Target, the methylaspartate mutase sigma subunit from Bacteroidota: MKALALLTTVPSDAHNWNLIFMQLLLEENGFTVINLGPCVPYDLLASACLKHNPDVVVVSTINGHGFIEGKALITETRKVPGLADTPFFIGGKLSTDATLSHLYAVELELAGYRKAFNGGDGLPDFLQQLEQIKSRKTTLSVLPPPR

Starting antibody Fv: VH: QVQLQQSGPGLVKPSGTLSLTCAVSGASISDFDLVSWVRQSPGRGLEWIGGIFNSIQTKYSPSLKSRVTMSVDQPKNQFSLHLTSVTAADTAVYYCARADDDDEYWGQGTLVTVSS VL: DIQLTQSPSSLSVSVGDRVTITCRASQAIYNNFAWYQQKPGKAPKLLLYAYNKLQSGVPSRFSGSGSGTDFTLTISSLQPEDFATYYCQHIDYHMFFGGGTKVEIK

Structure prediction before any mutation:
Amino acid sequence: MKALALLTTVPSDAHNWNLIFMQLLLEENGFTVINLGPCVPYDLLASACLKHNPDVVVVSTINGHGFIEGKALITETRKVPGLADTPFFIGGKLSTDATLSHLYAVELELAGYRKAFNGGDGLPDFLQQLEQIKSRKTTLSVLPPPR
Amino acid sequence: QVQLQQSGPGLVKPSGTLSLTCAVSGASISDFDLVSWVRQSPGRGLEWIGGIFNSIQTKYSPSLKSRVTMSVDQPKNQFSLHLTSVTAADTAVYYCARADDDDEYWGQGTLVTVSS
Amino acid sequence: DIQLTQSPSSLSVSVGDRVTITCRASQAIYNNFAWYQQKPGKAPKLLLYAYNKLQSGVPSRFSGSGSGTDFTLTISSLQPEDFATYYCQHIDYHMFFGGGTKVEIK
Repeated sequence: MKALALLTTVPSDAHNWNLIFMQLLLEENGFTVINLGPCVPYDLLASACLKHNPDVVVVSTINGHGFIEGKALITETRKVPGLADTPFFIGGKLSTDATLSHLYAVELELAGYRKAFNGGDGLPDFLQQLEQIKSRKTTLSVLPPPR
Repeated sequence: QVQLQQSGPGLVKPSGTLSLTCAVSGASISDFDLVSWVRQSPGRGLEWIGGIFNSIQTKYSPSLKSRVTMSVDQPKNQFSLHLTSVTAADTAVYYCARADDDDEYWGQGTLVTVSS
Repeated sequence: DIQLTQSPSSLSVSVGDRVTITCRASQAIYNNFAWYQQKPGKAPKLLLYAYNKLQSGVPSRFSGSGSGTDFTLTISSLQPEDFATYYCQHIDYHMFFGGGTKVEIK
């Protein structure tokens, strides 16, 4: 059974094209994808996570609000019972101020993202993280019953 | 002000190659999150052909993937569409489009007819 | 693949009429839904994104509603410039559109 990725963005981000790119990338890497589309409110994201029980949530954003809204997103989501440990990634344009990108990525990870990526430089590491998610799903397969 | 200007032949022979170019003014293509091509057959809906994401990765519609190539010419600030082995089913109005942080912009449209 | 069925395919209306166009998806979808307006000889124009949010510069007489498989575009009081073809769209890696609804003068 393929790993399930839930693909989303921050509430202020109306872009579609980055989500389409990310969906194709995830599918090419062996994931089934549920794409929530643009402008996703935090409560819609939480309800979709509870409904679908994804193996990973991918937040893709390119409007420069990724730090502020991404931090609020993970803070609100981790308050929801059942979502405390779901792996979350965030990537794209975290801020309009590129000089602070490293600091913002660190703060997002401290807030609860498994990894935060700024711009396209993170793609190889992101793909490696996806392999780890797929590995864990295979490893958690039910063992044969004892005799 | 960002503008997209399309150019290319409006008549293509069957089995030939459809080639269109979209010239961008008012912004660099490298600043776009997506540049893409969409077509509309007469009396039918809109169809996405493909896109180039962050000037790095190209994806094509699965139904056209074997016949389509898109490219960016950074020095000329242009991106192009090539569709090979065309038939009458490829007769359509072709649009280029692009997106960034704020907006989605479309070219003016080019009617391409596939006919002898 | 998600298929979108628009209804009606066309309608004849008068200025001032309330217009309702529906789009039914073959599977449930979320905020990856848009409405486009297209006039003859022009590129499509994004009207609503995220199913119910107005694009900048779109008059407030346009509104969107729906969830799951059923979505509606409403024009509260049709204006002369609103005679056009309207397309719904599911935004996936395929840009599948509905077949369109032509709104024409009675």

The site has a helical face, bearing target W17, I20, F21, L24 and E28, which VH and the third VL loop cover. Beside it, a strand and loop running from I34 to C39 meet the first VL loop. Binder residues are marked VH or VL and unmarked residues are the target's, with numbering sequential along each chain. Every structure and outcome here is a model's prediction, not an experimental measurement.

## Round 1: VH K59E and VL Y30I

In the starting design, VH K59 lies against L24 and forms a salt bridge with E28. VL Y30 rests on I34, L36, L44 and A48 and hydrogen-bonds to H52. Together, the substitutions likely disfavor complex formation strongly and are discarded.

The pose shifts, VH E59 sits near the like-charged E28, and VL I30 reaches only L36 and L44. Repulsion and lost packing may both contribute.

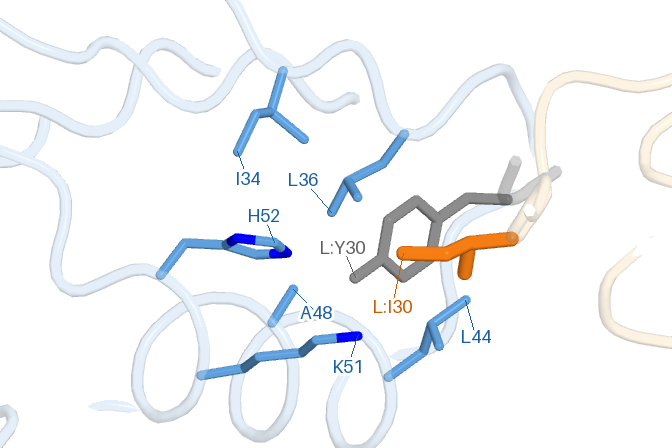
VL Y30I near I34, L36, L44, A48 and H52, with the old side chain gray, the new one orange and target residues blue. In every panel, a dashed line is a polar contact in that particular model; the text follows the consensus of the predictions, so the two can differ.

## Round 2: VH L34V and VL Y30F

VH L34 touches W17, and the VL Y30 hydroxyl bonds to H52. Against the target, this variant is predicted to perform worse than the current lead.

VH V34 keeps W17 and adds F21, while VL F30 retains only I34 and L36. The hydroxyl may help seat the ring, though either substitution could cause the decline.

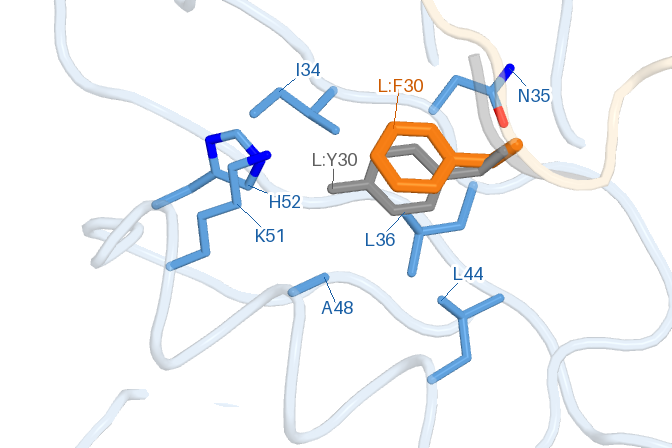
VL Y30F near target I34, L36, L44, A48 and H52.

## Round 3: VL N32M

VL N32 hydrogen-bonds to the N35 backbone and touches L36 and G37. The binding outlook is likely neutral, and the current lead stands.

VL M32 contacts N16, I20, N35 and G37. Broader packing plausibly offsets the lost hydrogen bond.

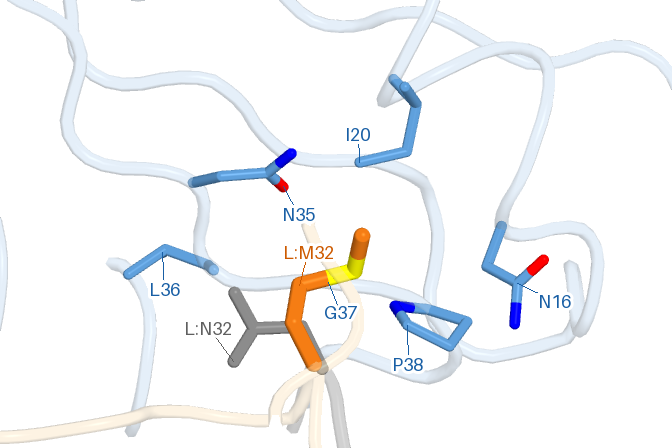
VL N32M among target N16, I20 and N35 to P38.

## Round 4: VL N31Y and VL Y93F

VL N31 pairs its backbone with that of L36, lies against G37 and P38, and hydrogen-bonds to the P38 and C39 backbone. VL Y93 touches L24. Introducing both substitutions sharply lowers predicted affinity, so neither is kept.

VL Y31 preserves the L36 pairing but trades the other bonds for contact with P41 and L44. VL F93 still touches L24. The lost bonds are the more visible explanation, though neither change is tested alone.

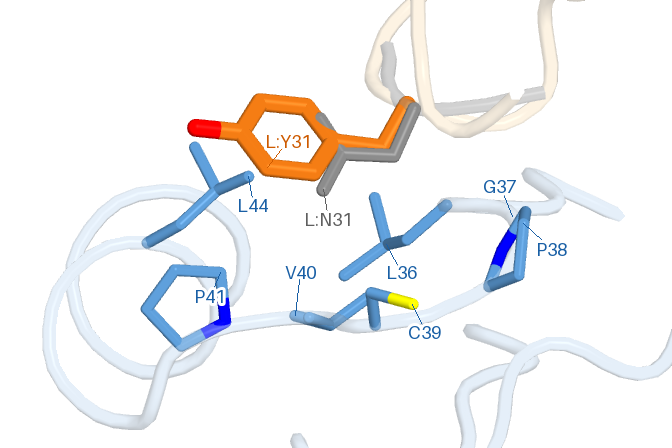
VL N31Y beside target L36 to P41 and L44.

## Round 5: VH A99F

The small VH A99 sits against W17. Phenylalanine here likely favors complex formation, and the variant becomes the current lead.

VH F99 also meets W17, probably covering more of the indole than a methyl group can. Elsewhere, VL I91 gains contact with W17 as VH F53 loses it, and VL Y93 hydrogen-bonds to E27.

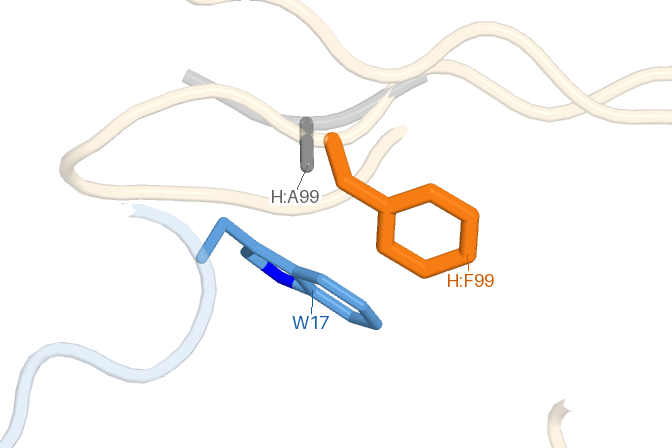
VH A99F beside target W17, with the old binder laid onto the new pose.

## Round 6: VH F53R and VH D100Y

VH F53 now rests on I20 and L24, while VH D100 only grazes W17. This variant is predicted to perform far worse than the current lead.

The pose shifts: VH R53 bonds to N18 and touches F21, and VH Y100 finds no lasting partner. A charge may be poorly suited to this hydrophobic face, but the substitutions' effects cannot be separated.

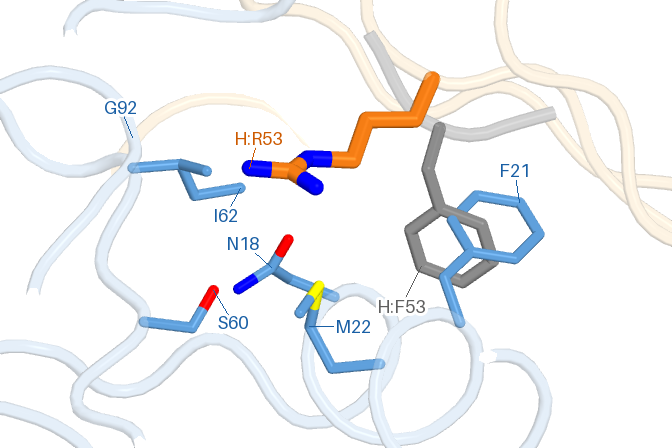
VH F53R near target N18, F21 and M22, with the old binder laid onto the new pose.

## Round 7: VH Q57F and VL I91T

VH Q57 touches L24 and hydrogen-bonds to E28, while VL I91 contacts N16 and W17. The predicted binding outlook is positive, and both substitutions join the current lead.

VH F57 spreads across F21, L24, L25 and E28, and VL T91 hydrogen-bonds to N16 through its backbone and side chain. VH F53 also regains W17. Each new residue seems to suit its surroundings, a ring on a largely nonpolar patch and a hydroxyl beside an amide, but their individual contributions are unknown.

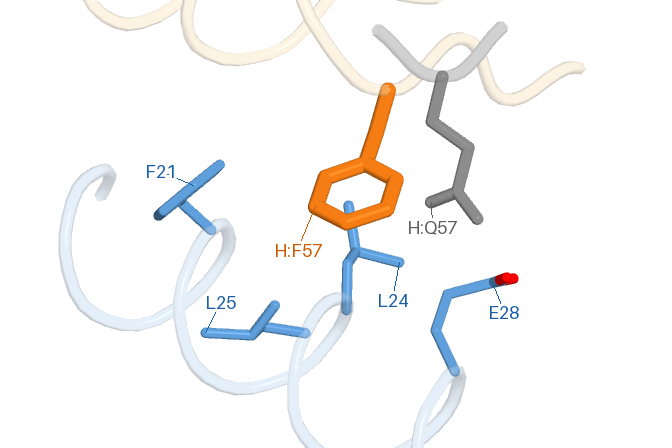
VH Q57F with target F21, L24, L25 and E28.

## Round 8: VL N32M and VL D92G

VL N32 bonds to the N35 backbone and touches G37, while VL D92 just brushes W17 and I20. Introducing the pair raises predicted affinity, and both are carried forward.

VL M32 lies along N35, L36 and G37, VL G92 remains peripheral, and VL Y30 picks up I34. Glycine may relax the loop or remove an unhelpful charge. Methionine alone is neutral in round 3, but on a different background, so the credit remains unassigned.

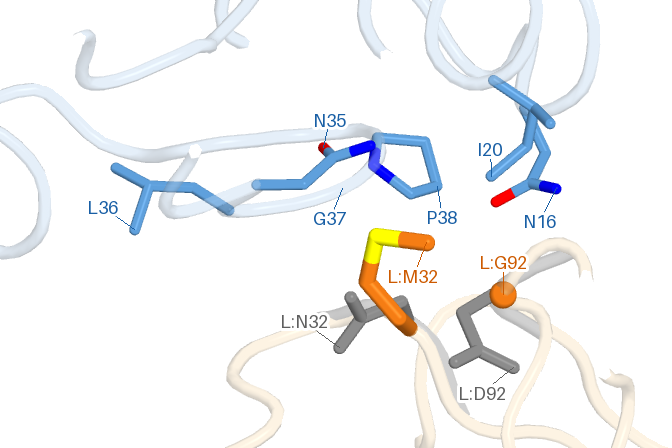
VL N32M and VL D92G near target N16, I20 and N35 to P38.

## Round 9: VL M32Y

VL M32 follows the target from N35 to G37. Tyrosine likely disfavors complex formation by a wide margin, so methionine stays.

VL Y32 adds N16, L19, I20 and P38 and hydrogen-bonds to N35. Yet VL Y30 loses I34 and A48, and VL A50 loses C39. The rigid ring appears to gain contacts at its neighbors' expense.

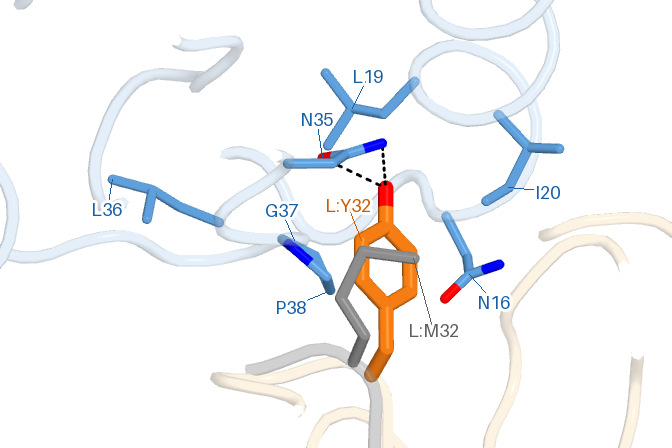
VL M32Y among target N16, L19, I20 and N35 to P38.

## Round 10: VH F53S and VL Y49M

VH F53 contacts W17, I20 and L24, and the framework residue VL Y49 touches A14. The variant is predicted to perform on par with the current lead, which is retained.

VH S53 only skims F21 and L24, and VL M49 meets N16. The VH ring may matter less than its contacts suggest, unless the methionine compensates.

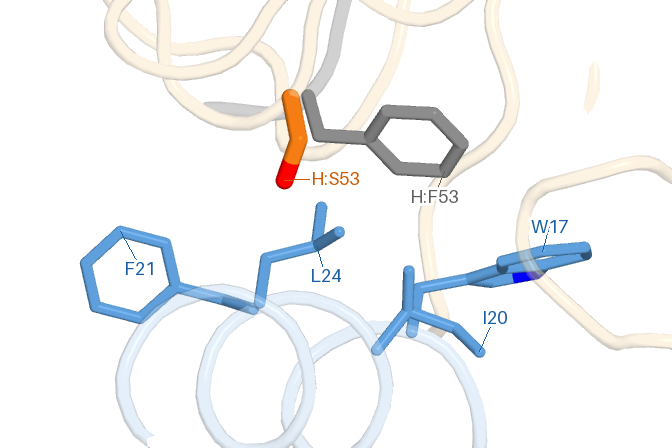
VH F53S near target W17, I20, F21 and L24.

## Round 11: VL Y30K and VL A50M

VL Y30 covers I34, L36, L44 and A48 and bonds to H52, while VL A50 touches C39. The predicted binding outlook is strongly negative, and the pair is dropped.

The variant cannot be placed reliably on the target, so contacts offer no explanation. A charge on a nonpolar patch and crowding near C39 are both possibilities.

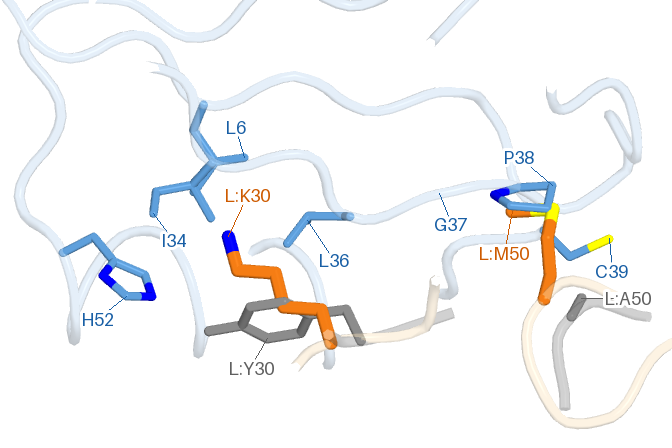
VL Y30K and VL A50M near target I34, L36, C39 and H52, with the variant laid onto the earlier design's pose.

## Round 12: VL M32F

VL M32 rests against N35, L36 and G37. Introducing phenylalanine lowers predicted affinity, and the current lead stands.

VL F32 adds N16, L19, I20 and P38 but leaves L36, while VL Y30 loses I34, A48 and its bond to H52. Both aromatics tried here disturb VL Y30, suggesting that ring bulk is the difficulty.

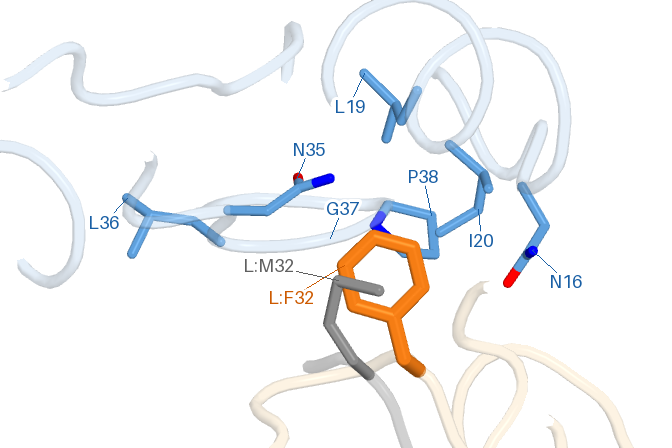
VL M32F among target N16, L19, I20 and N35 to P38.

## Round 13: VH D33L

VH D33 lies against W17. Leucine likely leaves complex formation about unchanged and is not adopted.

VH L33 also touches W17, and VH D101 gains a bond to the N18 backbone. The position seems to accept either a charged or a nonpolar side chain of this size.

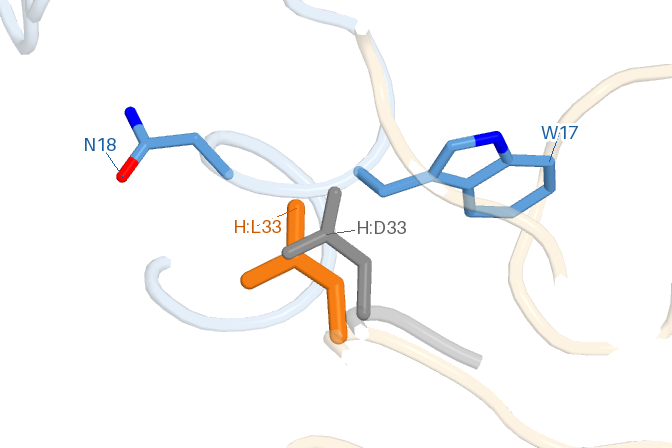
VH D33L beside target W17 and N18.

## Round 14: VH K59P and VL Y30K

VH K59 now touches only L24, and VL Y30 occupies its nonpolar patch beside H52. This variant is predicted to perform far worse than the current lead.

The pose shifts, VH P59 has no stable contact, and VL K30 bonds to the N35 backbone instead. Losing the ring is a plausible cause, as in round 11, though proline could also distort the VH backbone.

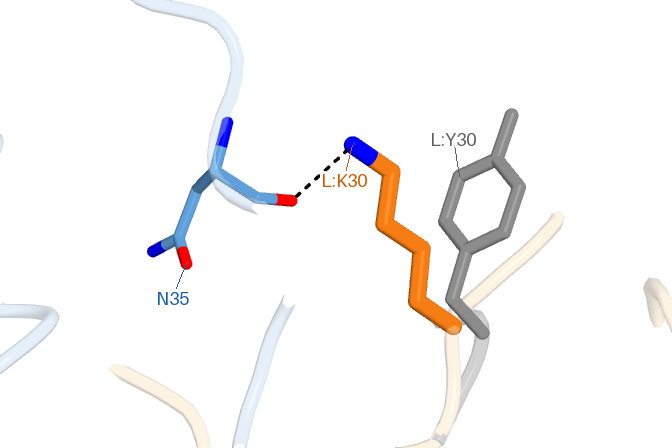
VL Y30K near target N35, with the old binder laid onto the new pose.

## Round 15: VH F53Y and VH N54H

VH F53 meets W17, I20 and L24, and VH N54 touches F21. The predicted binding outlook is neutral, so neither substitution is kept.

VH Y53 preserves the ring's contacts, and VH H54 keeps F21 while bonding to the W17 backbone. That bond may merely replace one to water.

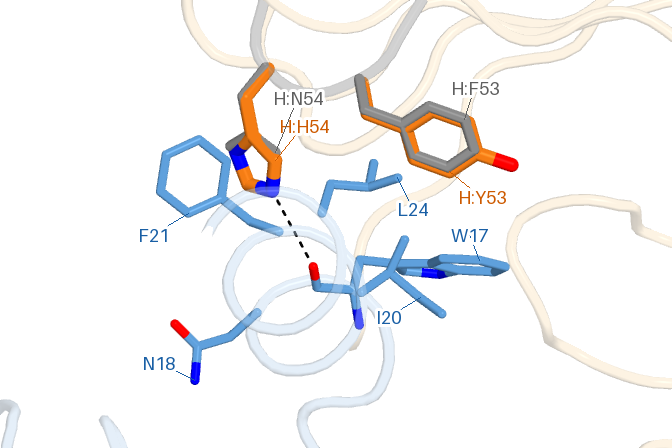
VH F53Y and VH N54H near target W17, N18, I20, F21 and L24.

## The resulting design

The best design is the lead from round 8, carrying VH Q57F, VH A99F, VL N32M, VL I91T and VL D92G. It is predicted to bind far better than the start, with a confidently modelled interface.

Its sequence: VH: QVQLQQSGPGLVKPSGTLSLTCAVSGASISDFDLVSWVRQSPGRGLEWIGGIFNSIFTKYSPSLKSRVTMSVDQPKNQFSLHLTSVTAADTAVYYCARFDDDDEYWGQGTLVTVSS VL: DIQLTQSPSSLSVSVGDRVTITCRASQAIYNMFAWYQQKPGKAPKLLLYAYNKLQSGVPSRFSGSGSGTDFTLTISSLQPEDFATYYCQHTGYHMFFGGGTKVEIK

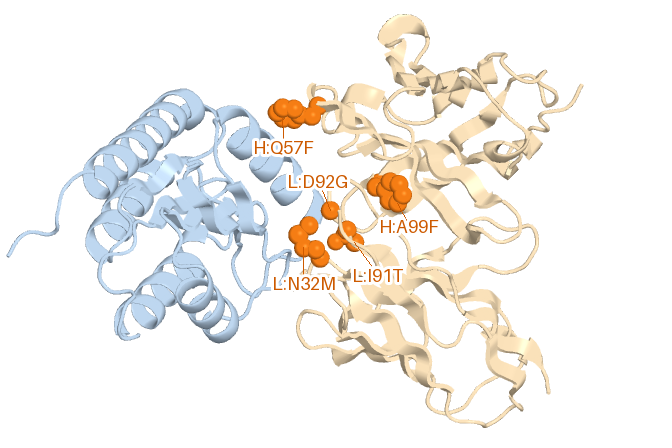
The whole final complex, with the target pale blue, the binder pale orange and side chains that differ from the start as orange spheres.

On the helical face, the predictions favor aromatic packing. The clearest case is VH F99 against W17. VH F57 over F21, L24 and L25 is favored in combination with the small, polar VL T91 at N16. VH positions 33 and 53 look more tolerant, although the variant containing VH R53 fares badly.

Along the strand and loop, the predictions favor keeping VL Y30, with its ring on the nonpolar patch and its hydroxyl at H52, and VL N31, bonded to the target backbone. Every variant replacing either does worse, though each also carries another substitution. At VL position 32, flexible methionine is favored when paired with VL G92.

The firmest thing to avoid is an aromatic ring at VL position 32. Paired substitutions also caution against lysine at VL position 30 and against glutamate or proline at VH position 59. For this target, the models favor new contacts that leave the neighboring ones around VL Y30 intact.